# Mutants of an antibody Fv against a Cryobacterium winged helix-turn-helix domain-containing protein

Target, a winged helix-turn-helix domain-containing protein from Cryobacterium: MFSLAGAQTTLPPSSLTLLRVLLAAGGTVTSRASLTATLPEMQDDHAVDVAISRLRQALPEPGLVATVIKRGYRIDV

Starting Fv (heavy chain H: and light chain L:, each numbered sequentially; target residues carry no prefix): VH: QVQLLESGAELARPGASVKLSCKASGYTFTNSEIQWVRQRPGQGLEWIGAIFTGVGSARYSQKFKGKATLTADTSSSTASMQLSSLASEDSAVYYCARLDDEDDYWGQGTSVTVSS VL: DIQMTQSPSSLSASLGGKVTITCKANQDISKQLAWYQHKPGKGPRLLIYYADYLDSGISSRFSGSGSGRDYSFSISNLEPEDAATYYCLQAYGKAWTFGGGTKLEIK

The two are predicted to dock like this:
């Protein structure tokens, strides 16, 4: 179980790891390549997409995970 | 290959509603967001809103709150925008787009003409 | 919503010349600004993202710069195909915002 912005949620291991990476980046952008490298069990080019989608579904505000056009993702905190 | 195929041209009367569709193919629909943009004749581009298709959660420019309603149907990989209470100012070309961390794809545009 | 002020609204320039277009946001947008080219009958085309990165397949005659609230876009060595309307787009806020556009004519 993990808390963000006072919310508690249960995430798959890959989505939880992604959240930790985005939080550690402190609101700066993290590329798809960096996210993929952090999650070595991910073999599919779209595995990051699934993990991001699940993270957005679990968060109290899906927009907390923001897309950065052609760069990657950031956490809006 | 990613494609966004928009519905056909619409002709409507003032006060009516129309529903525009944007069918996605070539990628996993639920893993993205779809943006909606319009251009009125002789005017610039206007961002309307976006929807996180896997969640079904939408966000809007303040100007289009109450005018536009965004939805997504995952079974048909189709994003839709309903425009309500149409006025002549709503005559425009409407685009859907996938603007994300890797891709920039646009639909071909749907013309909406509102005439009294 | 974040407001974008794009200048100028129109330009006329000669082949081989250089033009510069600016966008100013009413708050810091942390370089989350893109530049698009839009021609009649076609969808918008991404040129520059994250203020100064050239998109794949786009000529190096296009460039962008800026940070904070103030951003610039330039086209050097103008060609006939550059006649279009150009837009900045801020994609930092919850709602995104296009600038008002700059119509470029090549004389």
């Amino acid at each position: 179980m993990f808390s963000l912005a006072g919310a508690q949620t249960t995430l798959p291991p890959s989505s939880l790891t992604l959240l930790r990476v985005l939080l550690a980046a402190g609101g700066t952008v993290t590329s798809r390549a960096s996210l993929t490298a952090t999650l070595p069990e991910m073999q599919d080019d779209h595995a990051v997409d699934v993990a991001i989608s699940r993270l957005r579904q679990a968060l109290p505000e899906p927009g907390l995970v923001a897309t950065v056009i052609k760069r990657g993702y950031r956490i809006d905190v | 290959q990613v494609q966004l195929l928009e519905s056909g041209a619409e002709l409507a009367r003032p006060g009516a509603s129309v529903k525009l569709s944007c069918k996605a193919s070539g990628y996993t629909f639920t893993n993205s967001e779809i943006q909606w943009v319009r251009q009125r004749p002789g005017q610039g581009l206007e961002w309307i809103g976006a929807i996180f298709t896997g969640v079904g959660s939408a966000r809007y420019s303040q100007k289009f709150k109450g005018k536009a309603t965004l939805t997504a149907d995952t079974s048909s990989s189709t994003a839709s925008m309903q425009l309500s209470s149409l006025a002549s100012e709503d005559s425009a070309v409407y685009y859907c787009a996938r603007l994300d961390d890797e891709d920039d794809y646009w639909g071909q545009g749907t013309s909406v003409t509102v005439s009294s | 919503d974040i407001q974008m002020t794009q200048s100028p609204s129109s330009l006329s320039a000669s082949l081989g010349g250089k033009v510069t277009i600016t966008c100013k946001a009413n708050q810091d947008i942390s370089k989350q600004l893109a530049w698009y080219q839009h021609k009649p009958g076609k969808g918008p085309r991404l040129l520059i993202y994250y203020a100064d990165y050239l998109d794949s397949g786009i000529s190096s005659r296009f460039s962008g710069s800026g940070s904070g609230r103030d951003y610039s876009f330039s086209i050097s060595n103008l060609e006939p195909e550059d006649a279009a309307t150009y837009y900045c787009l801020q994609a930092y806020g919850k709602a995104w915002t296009f600038g008002g556009g700059t119509k470029l004519e090549i004389k």

All structures and binding outcomes described here are computed predictions, not measurements.

## 1. H:N31Y, H:F52A and H:D101E

The triple mutant H:N31Y, H:F52A, H:D101E is expected to be a far weaker binder than the starting Fv, which remains the running best. No reliable pose emerges, so only the original contacts can be described. H:Asn31 in CDR-H1 lies against the target's Asp49 and Val50, and H:Phe52 in CDR-H2 covers Arg56, Pro62 and Gly63. H:Asp101 in CDR-H3 forms a salt bridge with Arg32, rests on Gly72 and Tyr73, and hydrogen bonds to Tyr73. Removing the ring or lengthening the acid could each be costly, but the effects cannot be separated.

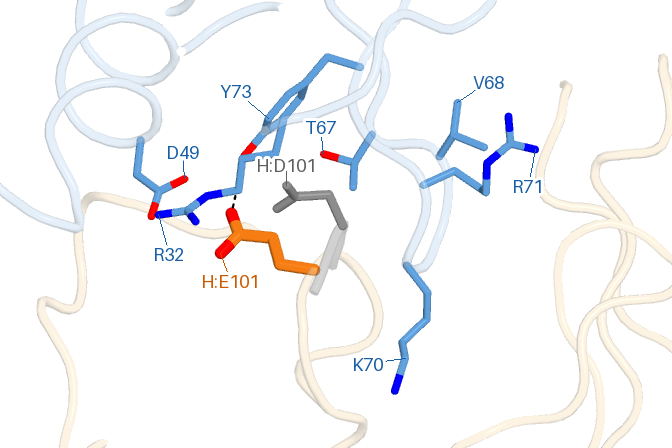
H:D101E with target residues including Arg32, Asp49 and Tyr73, showing the old side chain in gray, the new one in orange and the target's residues in blue. Each close-up shows one of several predicted models, with close polar atoms joined by dashes; a bond that most other predictions lack is treated as absent in the text.

## 2. H:E102T

H:E102T, in CDR-H3, is predicted to improve binding and becomes the running best. H:Glu102 both touches Arg32 and forms a salt bridge with it, whereas threonine keeps only the packing. The contacts alone do not explain the gain. Possibly a second acid is redundant where H:Asp101 already pairs with Arg32, and removing it eases repulsion within a very acidic loop.

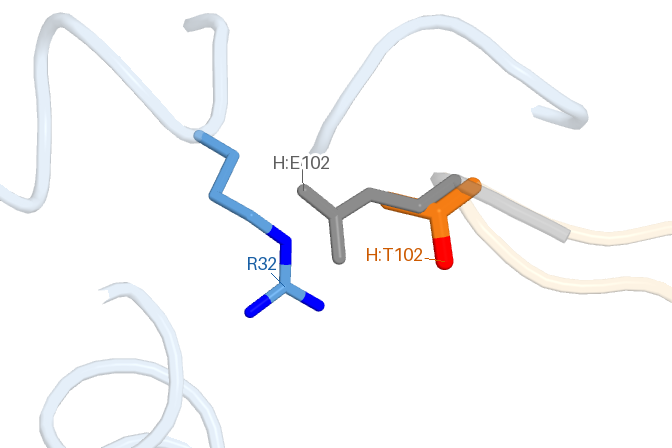
H:E102T beside the target's Arg32.

## 3. H:N31Y

With H:N31Y alone, the modelled interaction gets stronger, and the mutation is carried forward. In the preceding model H:Asn31 rests only on Asp49, while tyrosine also covers Val50, plausibly burying more of this target helix. Elsewhere, H:Val55 gains contact with Pro62 and the H:Gly54 backbone loses its hydrogen bond to Gln57. This result suggests that the tyrosine was not the problem in mutant 1.

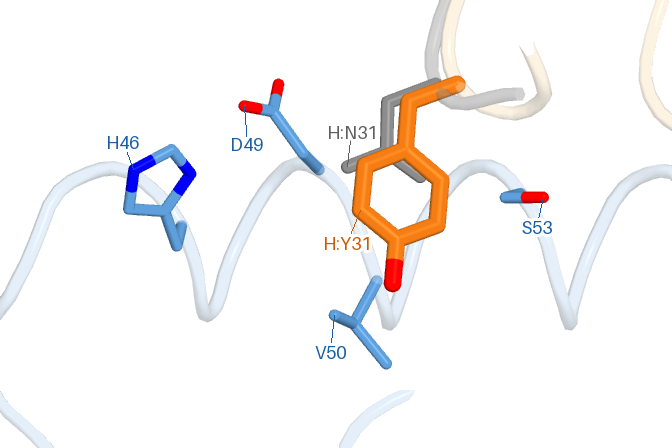
H:N31Y with the target's His46, Asp49, Val50 and Ser53.

## 4. H:D100S and L:Q32V

The pair H:D100S and L:Q32V is superior by the score and becomes the new running best. H:Ser100 preserves the backbone-to-backbone hydrogen bond with Lys70, which needs no particular side chain. In CDR-L1, L:Gln32 lies against Val68 and Arg74 and hydrogen bonds to the latter, but valine only grazes them. L:Ala91 also loses contact with Ile69.

These losses do not account for the gain. Removing another acid from CDR-H3 may help, although neither mutation is tested alone.

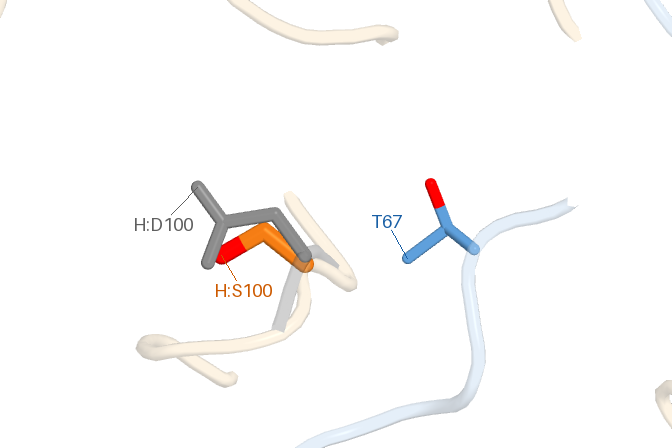
H:D100S near the target's Thr67.

## 5. L:Y53W

L:Y53W, in CDR-L2, leaves predicted binding about the same and is not retained. L:Tyr53 lies against Arg71, whereas tryptophan makes only marginal contact. Aromatic rings often pair well with arginine, but the larger ring brings no evident benefit here.

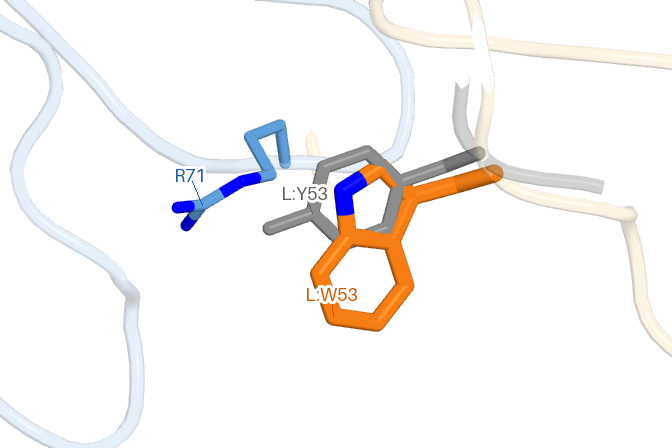
L:Y53W beside the target's Arg71.

## 6. H:F52N, H:L99F and H:S100N

Together, H:F52N, H:L99F and H:S100N are predicted to impair binding severely, so the running best stands. H:Asn52 only brushes Arg56, giving up the phenylalanine's coverage of Arg56, Pro62 and Gly63. In CDR-H3, H:Phe99 contacts Ile69 as leucine does, and H:Asn100 keeps the backbone bond to Lys70. New backbone-mediated hydrogen bonds, from H:Asp101 to Arg71 and H:Thr102 to Lys70, do not compensate. The lost ring is the likeliest cause, though it is not isolated.

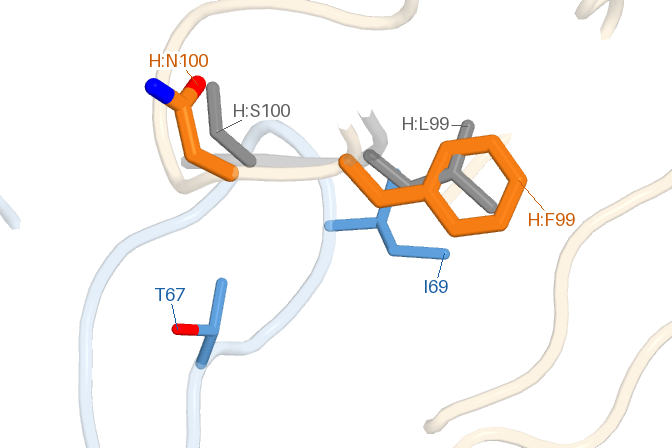
H:S100N and H:L99F with the target's Thr67 and Ile69.

## 7. H:D101N and L:L89T

The mutant carrying H:D101N and L:L89T is expected to be a much weaker binder and is discarded. H:Asn101 still contacts Arg32, Gly72 and Tyr73, keeps the hydrogen bond to Tyr73 and adds one to the Gly72 backbone, but a neutral amide cannot form the salt bridge. In CDR-L3, threonine loses the faint contact of L:Leu89 with Ile69. H:Thr102 also leaves Arg32, and H:Tyr31 shifts from Asp49 to Ser53.

Since asparagine nearly matches aspartate in shape, the missing charge is a plausible cause. An effect of L:L89T on the pairing of the two chains cannot be excluded.

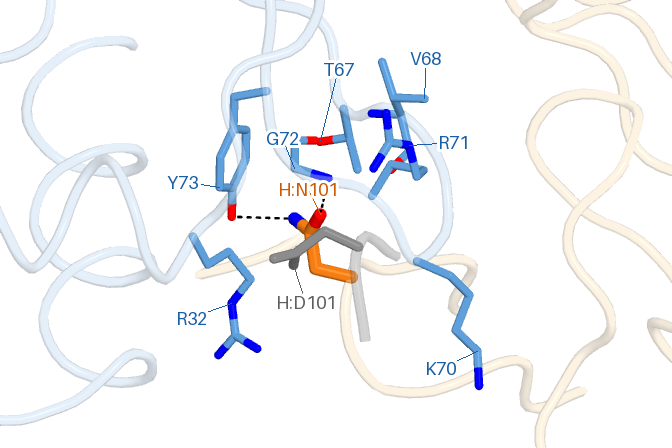
H:D101N with target residues including Arg32, Gly72 and Tyr73.

## 8. H:D101W

H:D101W on its own is far inferior by the score and is not kept. Tryptophan spreads over Arg32, Leu35, Asp45, Val48, Gly72 and Tyr73, hydrogen bonds to Asp49 and makes a backbone bond with Arg71. It forfeits both the Arg32 salt bridge and the hydrogen bond to Tyr73. This single mutation suggests that the site favors a compact, charged partner over a broad contact surface.

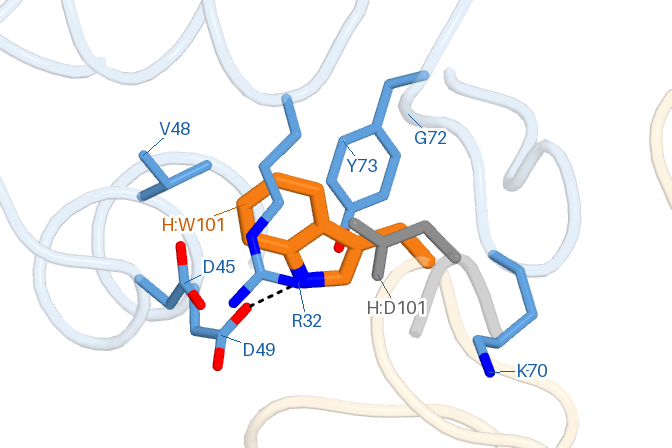
H:D101W with target residues including Arg32, Asp45, Val48, Asp49 and Tyr73.

## 9. H:F52G, L:Y50F and L:Y92D

The modelled interaction gets much weaker with H:F52G, L:Y50F and L:Y92D, and none is carried forward. H:Gly52 has no persistent contact with the target. L:Phe50 in CDR-L2 reproduces the tyrosine's packing on Val29, Val68 and Arg71. L:Asp92 in CDR-L3 retains the backbone hydrogen bond to Arg74 and trades packing for a salt bridge. With both light-chain positions still engaged, the vacated surface at Arg56, Pro62 and Gly63 is the most probable explanation.

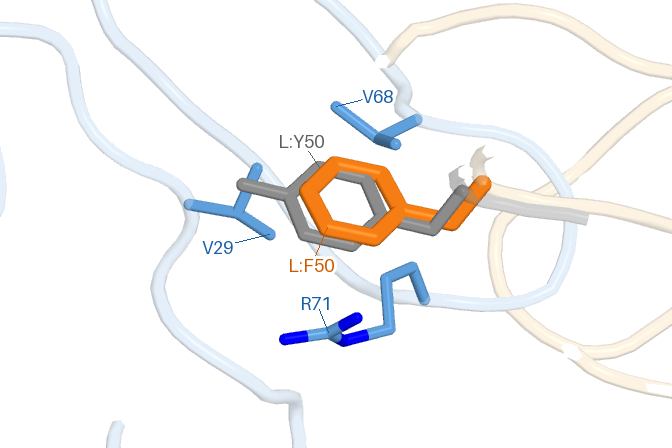
L:Y50F with the target's Val29, Val68 and Arg71.

## 10. H:E33H, H:D103Y and L:Y92Q

Combining H:E33H, H:D103Y and L:Y92Q is predicted to impair binding, leaving the running best unchanged. In CDR-H1, histidine exchanges the hydrogen bond between H:Glu33 and Thr67 for packing on Arg56. H:Tyr103 in CDR-H3, like the aspartate before it, scarcely reaches Lys70. L:Gln92 keeps the backbone bond to Arg74 and replaces packing with a further hydrogen bond.

Neighboring contacts also change: H:Phe52 moves from Gly63 to Gln57, H:Val55 leaves Arg56, and H:Thr102 leaves Arg32. Histidine may disturb the CDR-H2 patch, but no single mutation can be held responsible.

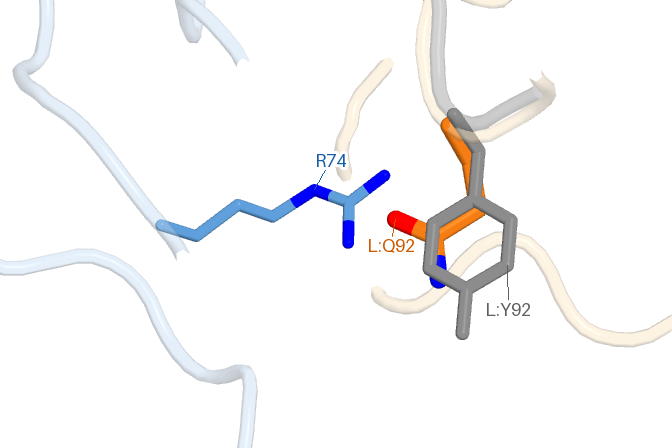
L:Y92Q beside the target's Arg74.

## 11. H:Y31E

H:Y31E is level with the running best by the score, and tyrosine stays. Glutamate maintains contact with Asp49 and Val50 and extends to Ser53, which also gains a hydrogen bond from the H:Thr30 backbone. These additions may offset the like charge now close to Asp49. Reach along the helix seems to matter more here than an aromatic ring.

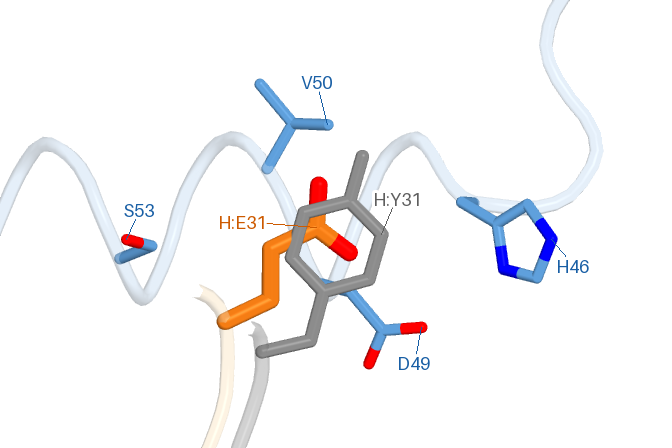
H:Y31E with the target's His46, Asp49, Val50 and Ser53.

## 12. L:Y92M

The L:Y92M mutant is expected to bind about as well as the running best and is not adopted. Methionine preserves both the packing on Arg74 and the backbone hydrogen bond to it, while L:Val32 settles against Val68. A flexible nonpolar side chain can apparently stand in for the ring.

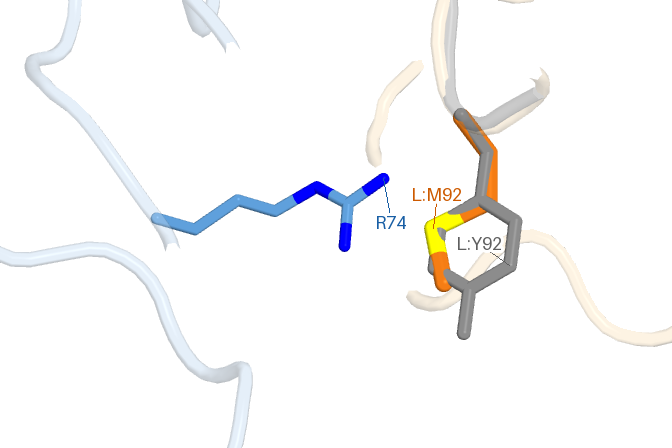
L:Y92M beside the target's Arg74.

## 13. H:G54Q

H:G54Q, in CDR-H2, has little effect on the modelled interaction, so glycine remains. H:Gly54 makes only glancing contact with Gln57, and glutamine does no more than skim Ser53 and Gln57. The position seems to have room for a side chain without offering it a firm partner.

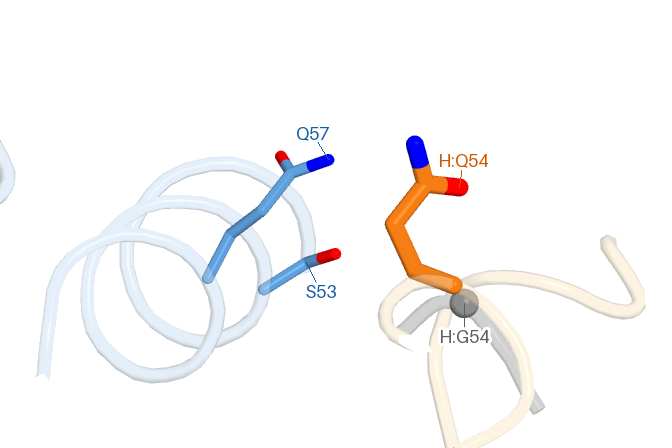
H:G54Q with the target's Ser53 and Gln57.

## 14. H:D101F, L:Y49W and L:Y53E

H:D101F, L:Y49W and L:Y53E together give a mutant expected to be a far weaker binder, and it is set aside. Its pose is too uncertain to assign contacts. In the running best, the framework residue L:Tyr49 lies against Lys70 and Arg71, L:Tyr53 against Arg71, and H:Asp101 bonds to Arg32 and Tyr73. Phenylalanine can make neither of the aspartate's bonds, so the result is consistent with mutant 8, though the light-chain mutations may contribute.

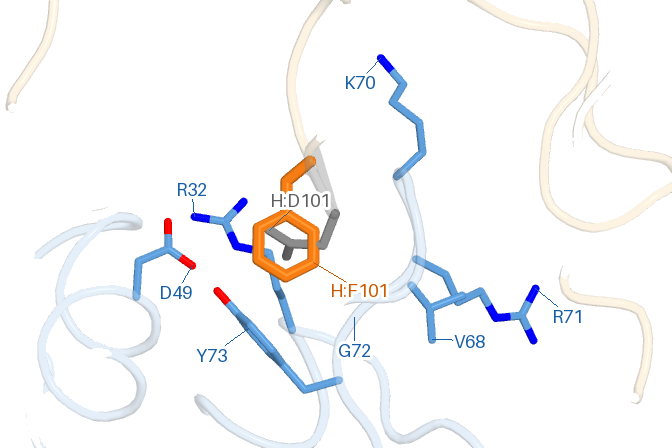
H:D101F with target residues including Arg32, Asp49, Gly72 and Tyr73.

## 15. H:T28S, H:I34M and H:S57W

The combination of H:T28S, H:I34M and H:S57W is predicted to improve binding and becomes the running best. In CDR-H1, H:Ser28 lightly touches His46, where threonine has no lasting target contact, and position 34 stays off the interface. In CDR-H2, H:Ser57 only grazes Pro62, whereas tryptophan covers Glu61, Pro62 and Gly63. H:Tyr31 gains Ser53, and H:Val55 loses Arg56. Extending the aromatic patch beside H:Phe52 is a plausible source of the gain, but the three mutations are not tested separately.

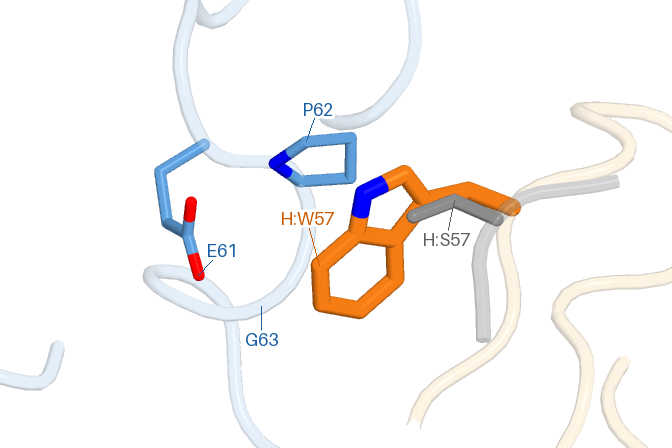
H:S57W with the target's Glu61, Pro62 and Gly63.

## 16. H:W57H

With H:W57H the modelled interaction is essentially unchanged, and tryptophan is retained. Histidine rests on Pro62 but no longer on Glu61 or Gly63. The wider footprint therefore appears dispensable, and any benefit from this position may come mainly from a ring lying against the proline.

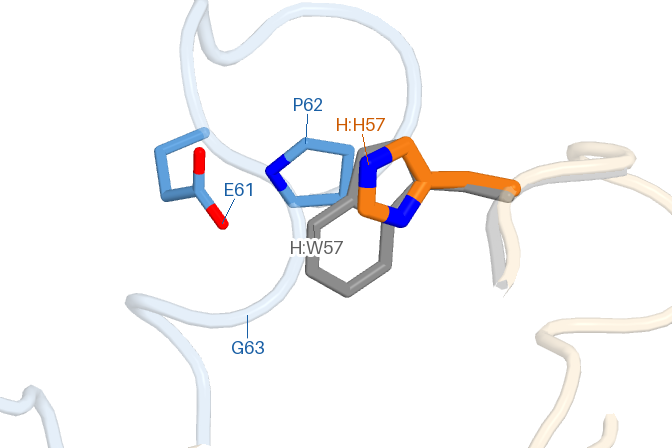
H:W57H with the target's Glu61, Pro62 and Gly63.

## The best design and what the target favors

The best design overall is mutant 15, which carries H:T28S, H:N31Y, H:I34M, H:S57W, H:D100S, H:E102T and L:Q32V. It is expected to be a far stronger binder than the starting Fv, and its interface is modelled with confidence.

Final Fv: VH: QVQLLESGAELARPGASVKLSCKASGYSFTYSEMQWVRQRPGQGLEWIGAIFTGVGWARYSQKFKGKATLTADTSSSTASMQLSSLASEDSAVYYCARLSDTDDYWGQGTSVTVSS VL: DIQMTQSPSSLSASLGGKVTITCKANQDISKVLAWYQHKPGKGPRLLIYYADYLDSGISSRFSGSGSGRDYSFSISNLEPEDAATYYCLQAYGKAWTFGGGTKLEIK

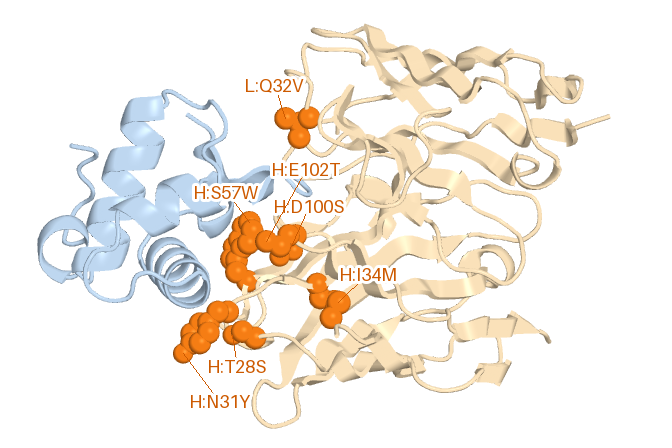
The whole final complex, with the target in pale blue, the binder in pale orange and side chains that differ from the start as orange spheres.

The predictions most clearly favor H:Asp101, a short acid that pairs with Arg32 and hydrogen bonds to Tyr73, despite the nearby Asp49. They also favor H:Phe52 over Arg56, Pro62 and Gly63. Every mutant that alters either residue fares much worse, although only H:D101W is tested alone.

Around these positions, the models favor a longer side chain at H:31, tyrosine or glutamate, along Asp49 and Val50, and accept either tryptophan or histidine at H:57 against Pro62. Small neutral residues suit H:100, which contacts Lys70 through its backbone, and H:102 beside Arg32. L:92 holds Arg74 through a backbone bond and takes tyrosine or methionine equally well.

The remaining contacts persist in the best design, but their individual worth is largely untested. L:Tyr49, L:Tyr50 and L:Tyr53 surround Arg71, H:Leu99 and L:Trp96 meet Ile69, and L:Asp55 and L:Lys94 form salt bridges with Lys70 and Glu61, respectively.

The predictions argue against a neutral or bulky residue at H:101 and a small one at H:52. They also caution against adding contacts for their own sake: the best design does without a second salt bridge to Arg32, and a much larger footprint at H:101 does not make up for losing the aspartate.